The target was a histidine kinase from unclassified Caldilineaceae, possibly a single domain of it.

Target sequence: MDRDQLIARKERVQREILLLQRQISSANMNPAGNSAKRQKKQIRGLEAKLERLMAEEGDLRIQIDKAPVEED

Starting nanobody, numbered sequentially along the chain: QVQLQESGGGLVQAGGSLRLSCAASGTILNLISMGWYRQAPGKEREFVAAISSSGRTYYADSVKGRFTISRDNAKNTVYLQMNSLKPEDTAVYYCAVSFLYLGVGRSYRYWGQGTQVTVSS

Modelled complex:
């Protein structure tokens, strides 16, 4: 993946992080009739996905730093 | 605010070894990467090595096989073991850490003040 593709991927991941944070916040404030146990499981699943996306954002930043900068 | 404290630099003969360390303190929320960059006089800062929150490590081609990055998560500290040092490794080495701020969905990078590494021939 070239540097521009890495940057575009990172920007998509950043948007996904923001949307997922909104989803977690909504689930915590609006438990939509779910049982407490089902609600906890749903939120833990969303938080696990968020952790993976955060790690991916960090990996992409490093890969961009490592990638050669092309001269114009 | 985040504070970075680097140590372990110095003067060493070619073929020698040094171990750099960098401890992060202050408000440390979603730490997603820690790494090392270096800048020699008259050159641009370049990537050396980094470790992500997933534990994956990355190395510049020029140091791969000679340098090893590791971290102690309990201490928020990253280490760079530098073996088989060459005069071209002479530079100021900067620790950098990145945090992700969930409310913005973006990461910010914080830099240490740098530690000098000088490799004499």

All structures and effects on binding described here were computed, and none was measured in a laboratory.

With S52P+V104N installed, the nanobody was predicted to be a superior binder. In CDR2, S52 had hydrogen-bonded to target D59, whereas proline simply rested against it. Position 104, in CDR3, grazed target L18 both before and after. These contacts did not explain the gain, but both substitutions entered the baseline.

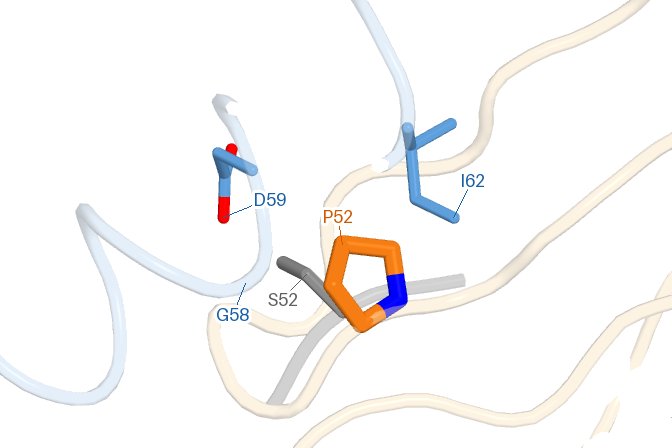
S52P beside target G58, D59 and I62, with the old side chain in gray, the new one in orange and target residues in blue. Each close-up shows one of several predicted models, with close polar atoms joined by dashes; only those that persist from model to model count as bonds in the text.

S54T+N104D yielded a variant expected to grip the target far less firmly than the baseline, and no reliable complex emerged. S54, in CDR2, had hydrogen-bonded to target D59, while N104 had only brushed target L18. Threonine retained a hydroxyl, but its added methyl may have disturbed the bond, or the new negative charge at 104 may have been unfavorable.

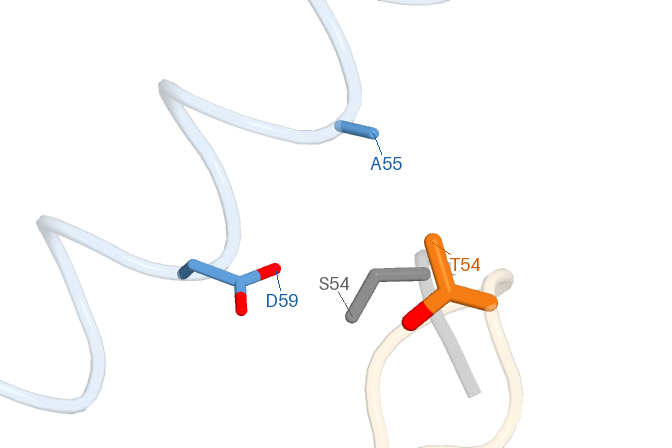
S54T laid onto the baseline pose, with target A55 and D59.

The CDR2 pair Y58S+Y59E greatly weakened the modelled interaction, leaving the binder's position uncertain. Binder Y58 had hydrogen-bonded to target D59 and lain against D59, I62 and Q63, a surface that serine was presumably too small to cover. Binder Y59 had bonded to target K66 through its backbone, which glutamate could in principle also have done.

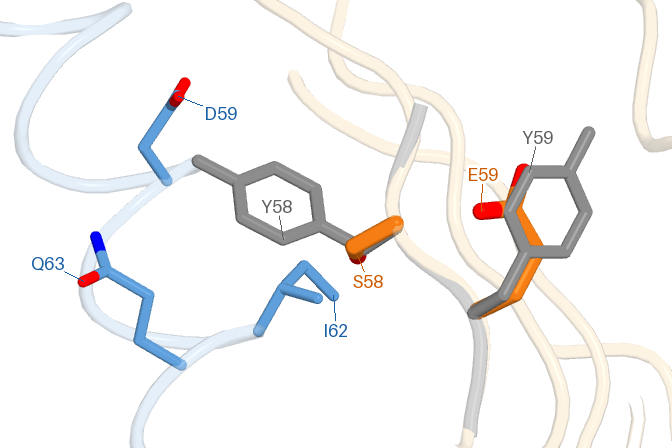
Y58S+Y59E laid onto the baseline pose, with target D59, I62 and Q63.

Y59E+G103R sharply weakened predicted binding, and the variant could not be placed with confidence. Y59 had made its backbone bond to target K66, and G103, in CDR3, had lightly touched target L18. Losing the aromatic ring or the flexible glycine might have altered either loop. Y59E had now featured in both this loss and the previous one, though never alone.

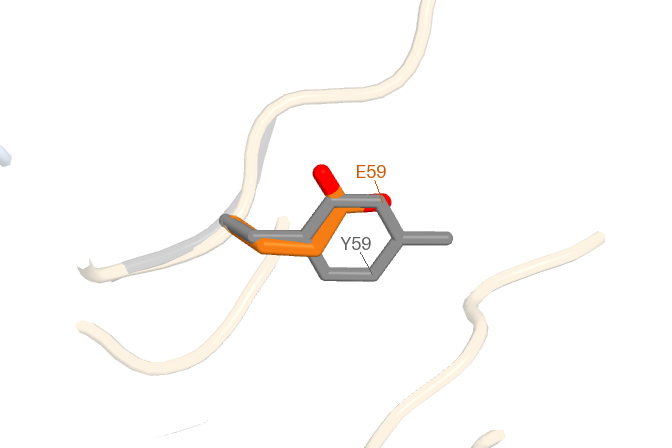
Y59E laid onto the baseline pose, with no target residue near enough to be drawn.

For L100E+G103R, the computed verdict was a large loss in affinity, with no dependable binding geometry. L100, in CDR3, had nestled against target I17, M54 and E57. Glutamate would have put a charge on a largely hydrophobic patch, next to another acid. This was a plausible cause, although the recurring G103R near target L18 could also have contributed.

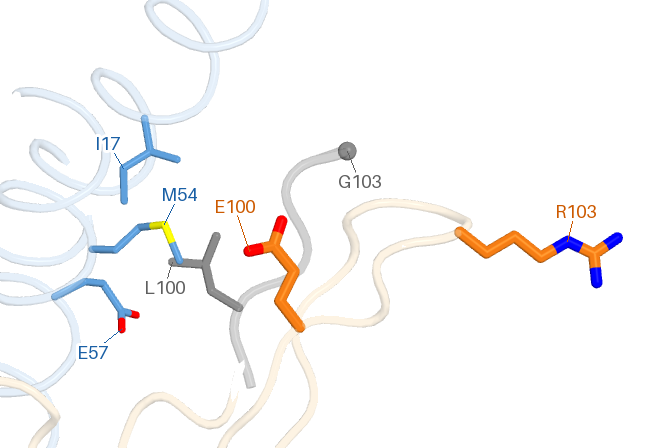
L100E+G103R laid onto the baseline pose, with target I17, M54 and E57.

For R56S+L102H, predicted binding fell far below the baseline, and no convincing complex formed. R56, in CDR2, had formed a salt bridge with target D59 in the starting design but only skimmed it in the baseline. L102, in CDR3, had sat against target Q21 and L50, so exchanging it for a more polar histidine seemed the likelier problem.

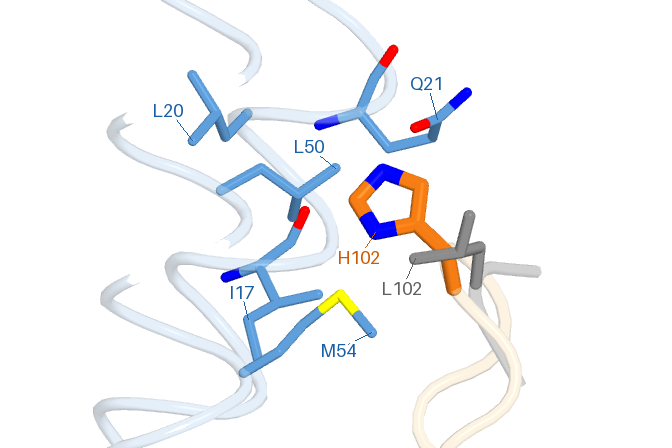
L102H laid onto the baseline pose, with target I17, L20, Q21, L50 and M54.

Carrying L100A+R106E, the nanobody was modelled as a much inferior binder with no settled pose. Alanine removed most of the side chain that had covered target I17, M54 and E57. R106E reversed a CDR3 charge that had been in slight contact with target Q14. Together with the L100E variant, this suggested, without isolating it, a need for hydrophobic bulk at 100.

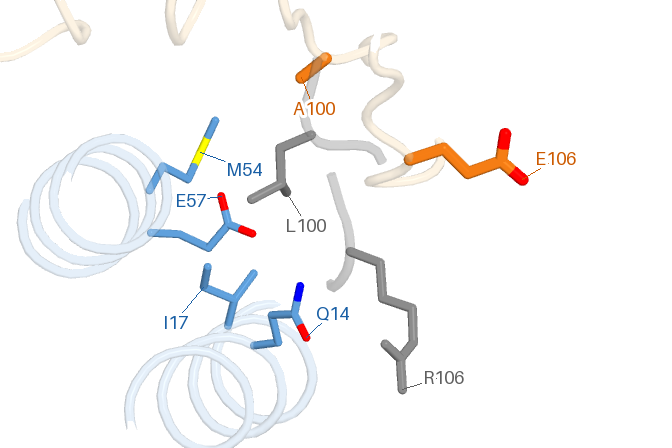
L100A+R106E laid onto the baseline pose, with target Q14, I17, M54 and E57.

L102W+S107K gave a far looser predicted grip, without a trustworthy arrangement of the chains. S107, in CDR3, had hydrogen-bonded to target E57 and R61, also engaging R61 through its backbone. Lysine might have complemented E57, but it was much longer and brought positive charge toward R61. Tryptophan, meanwhile, may have overfilled the space L102 had occupied beside target Q21 and L50.

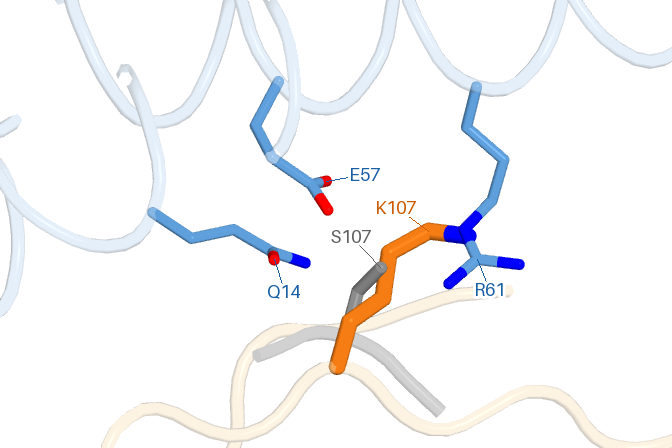
S107K laid onto the baseline pose, with target Q14, E57 and R61.

The CDR3 pair S98H+S107L severely weakened the computed interaction, and the binding mode became uncertain. S98 had only grazed target R61. Leucine at 107 lacked a hydroxyl with which to bond to target E57 and R61. Both replacements of S107 were thus consistent with a preference for a small polar residue, although each had a partner substitution.

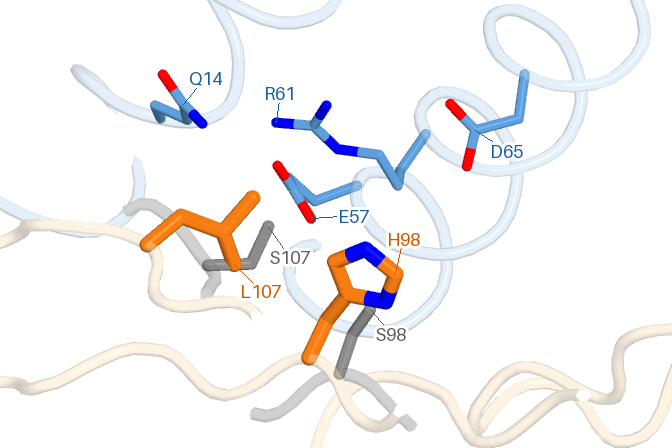
S98H+S107L, with target Q14, E57, R61 and D65.

N30Y+S53L was predicted to weaken binding greatly and produced no credible pose. N30, in CDR1, had rested on target M54, and S53, in CDR2, had just reached target A55. Both replacements were larger and more hydrophobic, so crowding against the target helix was one possible explanation.

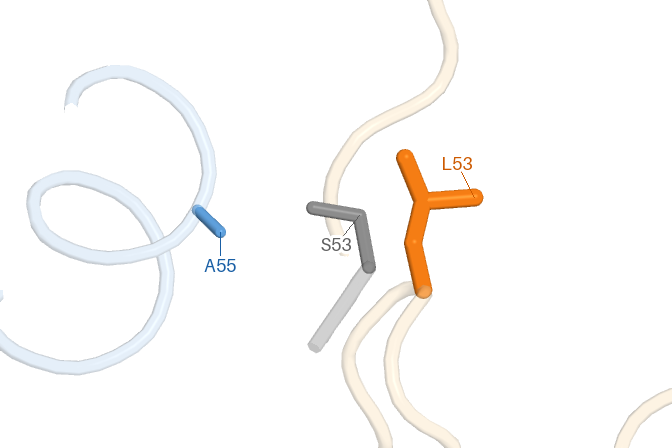
S53L laid onto the baseline pose, with target A55.

The prediction for S98A+Y108L was a steep drop in affinity, with the complex left unresolved. Both CDR3 residues had made only marginal contact with target R61, so lost contacts did not account for the result. They may instead have supported the conformation of the loop.

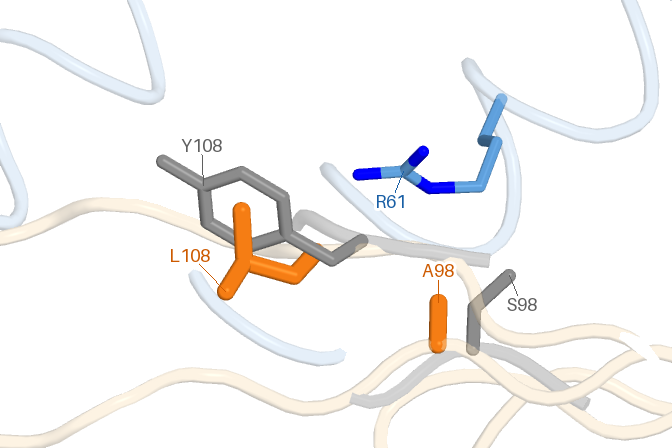
S98A+Y108L, with target R61.

When S54R+Y58N was examined, the result was a large predicted loss against the baseline, with no reliable placement. Binder S54 and Y58 had each hydrogen-bonded to target D59, and both hydroxyls were now gone. Arginine could in principle have paired with that acid but may have been too long. Asparagine probably could not replace the ring's cover of target I62 and Q63.

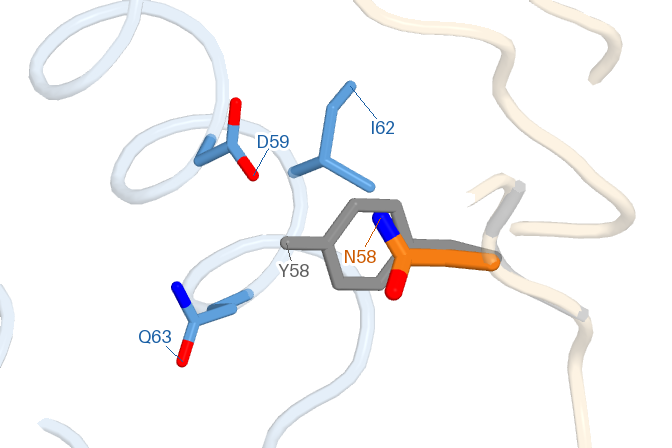
Y58N laid onto the baseline pose, with target D59, I62 and Q63.

With I32V+P52S in place, the nanobody was predicted to be a better binder. Valine, in CDR1, kept isoleucine's contacts with target M54 and G58 despite being smaller. The restored S52 still lay against target D59 and regained its hydrogen bond, which may have helped. Because serine had also been present at the start, the share due to valine remained open. Both substitutions joined the baseline, which retained N104.

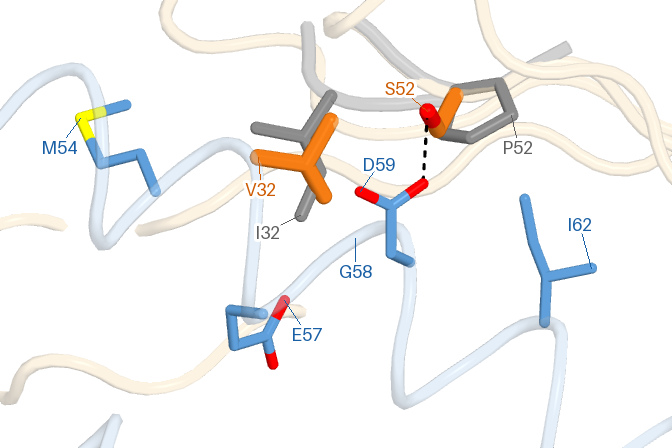
I32V+P52S, with target M54, E57, G58, D59 and I62.

V32I+G105E gave a variant expected to hold the target much less firmly, and its pose was indeterminate. Isoleucine had already been accommodated against target M54 and G58 in earlier baselines, which pointed toward G105E. In CDR3, G105 had lain just within reach of target Q14, I17 and L18, where a charged side chain may have lacked room or distorted the loop.

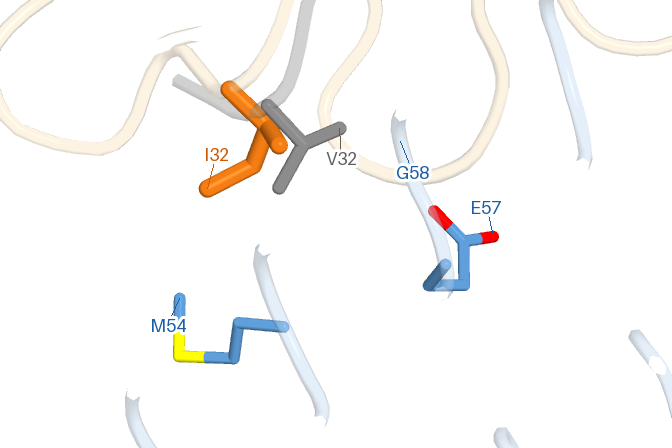
V32I laid onto the baseline pose, with target M54, E57 and G58.

N30R+Y58F markedly weakened the modelled interaction. Arginine at 30 still contacted target M54, and phenylalanine still covered target D59, I62 and Q63, but the hydrogen bond to D59 disappeared with the tyrosine hydroxyl. Elsewhere, binder R109 stopped leaning on target R61. The ring alone may have been insufficient, although N30R could equally have been responsible.

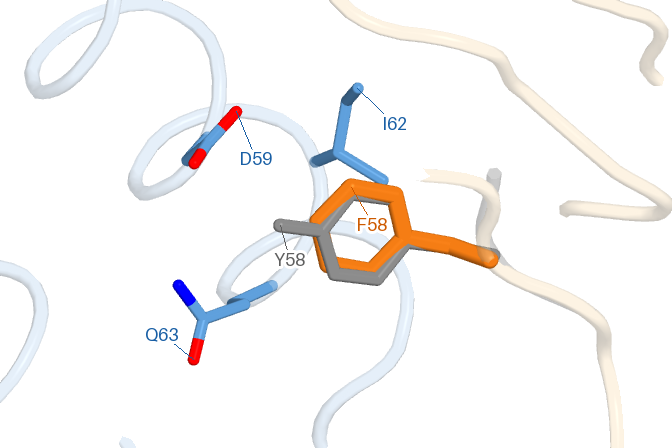
Y58F, with target D59, I62 and Q63.

I51Y+Y58L, both in CDR2, weakened predicted binding. I51 had brushed target I62, whereas tyrosine made no consistent contact. L58 kept target I62 and Q63 and reached K66, but lost D59. Binder S52 and R56 moved against target I62, and R56 also against D59, while binder S33 and F47 lost I62 and V32 lost target M54. The interface appeared to have shifted, with the new contacts failing to compensate.

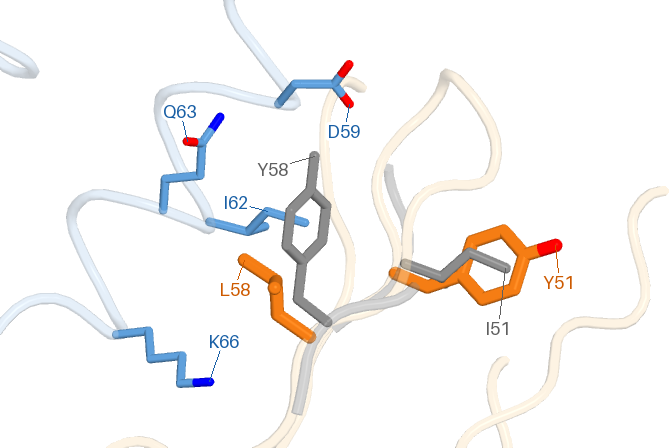
I51Y+Y58L, with target D59, I62, Q63 and K66.

For S33N+S98D, the computed outcome was a gain in affinity. In CDR1, S33 had rested on target I62; asparagine kept that contact, extended it to target G58 and hydrogen-bonded to the G58 backbone. Aspartate turned the slight contact of position 98 with target R61 into a closer one, plausibly aided by their opposite charges, though no salt bridge was seen. Binder R106 also gained a hydrogen bond to target Q14. Both substitutions were kept, and their contributions could not be separated.

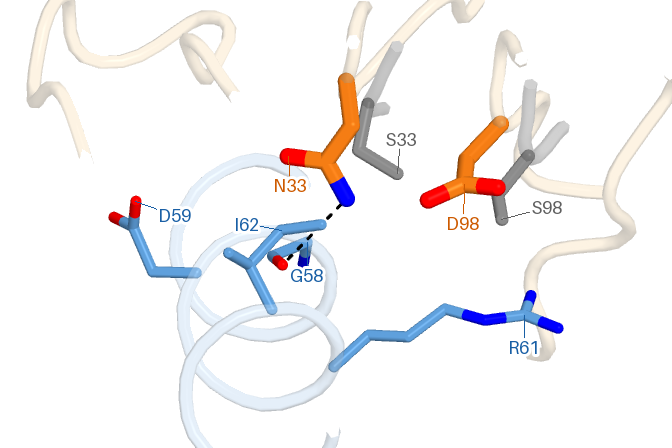
S33N+S98D, with target G58, D59, R61 and I62.

This last variant was the best overall. It differed from the start by I32V+S33N+S98D+V104N and was predicted to bind far better, although confidence in its interface was only moderate.

Final nanobody: QVQLQESGGGLVQAGGSLRLSCAASGTILNLVNMGWYRQAPGKEREFVAAISSSGRTYYADSVKGRFTISRDNAKNTVYLQMNSLKPEDTAVYYCAVDFLYLGNGRSYRYWGQGTQVTVSS

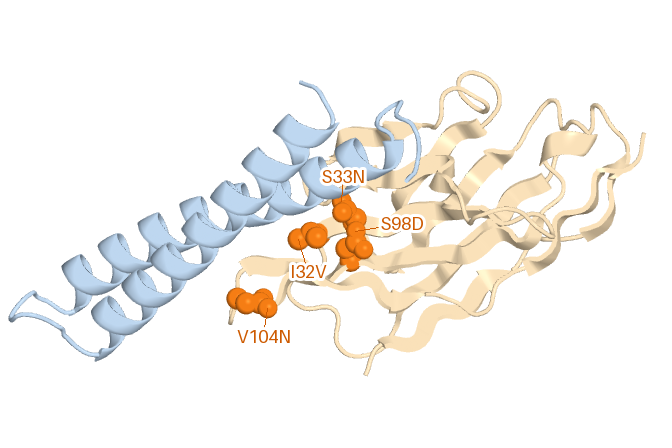
The final complex, with the target in pale blue, the binder in pale orange and side chains that differ from the start as orange spheres.

Taken together, the predictions favored a binder that matched both the hydrophobic and the charged parts of this helical surface. Medium-sized aliphatic residues suited the former, with binder L100 on target I17 and M54, L102 on Q21 and L50, and V32 on M54 and G58. Target I62 was covered by binder N33, F47, A50 and Y58, with N33 also bonding to the target's backbone.

Among the charged residues, target D59 was served by the hydroxyls of binder S52, S54 and Y58, although the bond from 52 was dispensable. Target E57 and R61 favored the small, polar S107 of the binder, with the acidic D98 beside R61. Target D65 paired with binder Y37 and R109, and target Q14 with binder R106. Positions 37, 47, 50 and 109 were never varied, so their roles rested on modelled contacts alone.

The predictions argued against replacing binder Y58, shrinking or charging L100, placing histidine or tryptophan at 102, enlarging positions 30, 54 or 107, and exchanging the CDR3 glycines 103 and 105 for charged residues. Since every substitution was made as part of a pair, these preferences remained inferences about individual positions.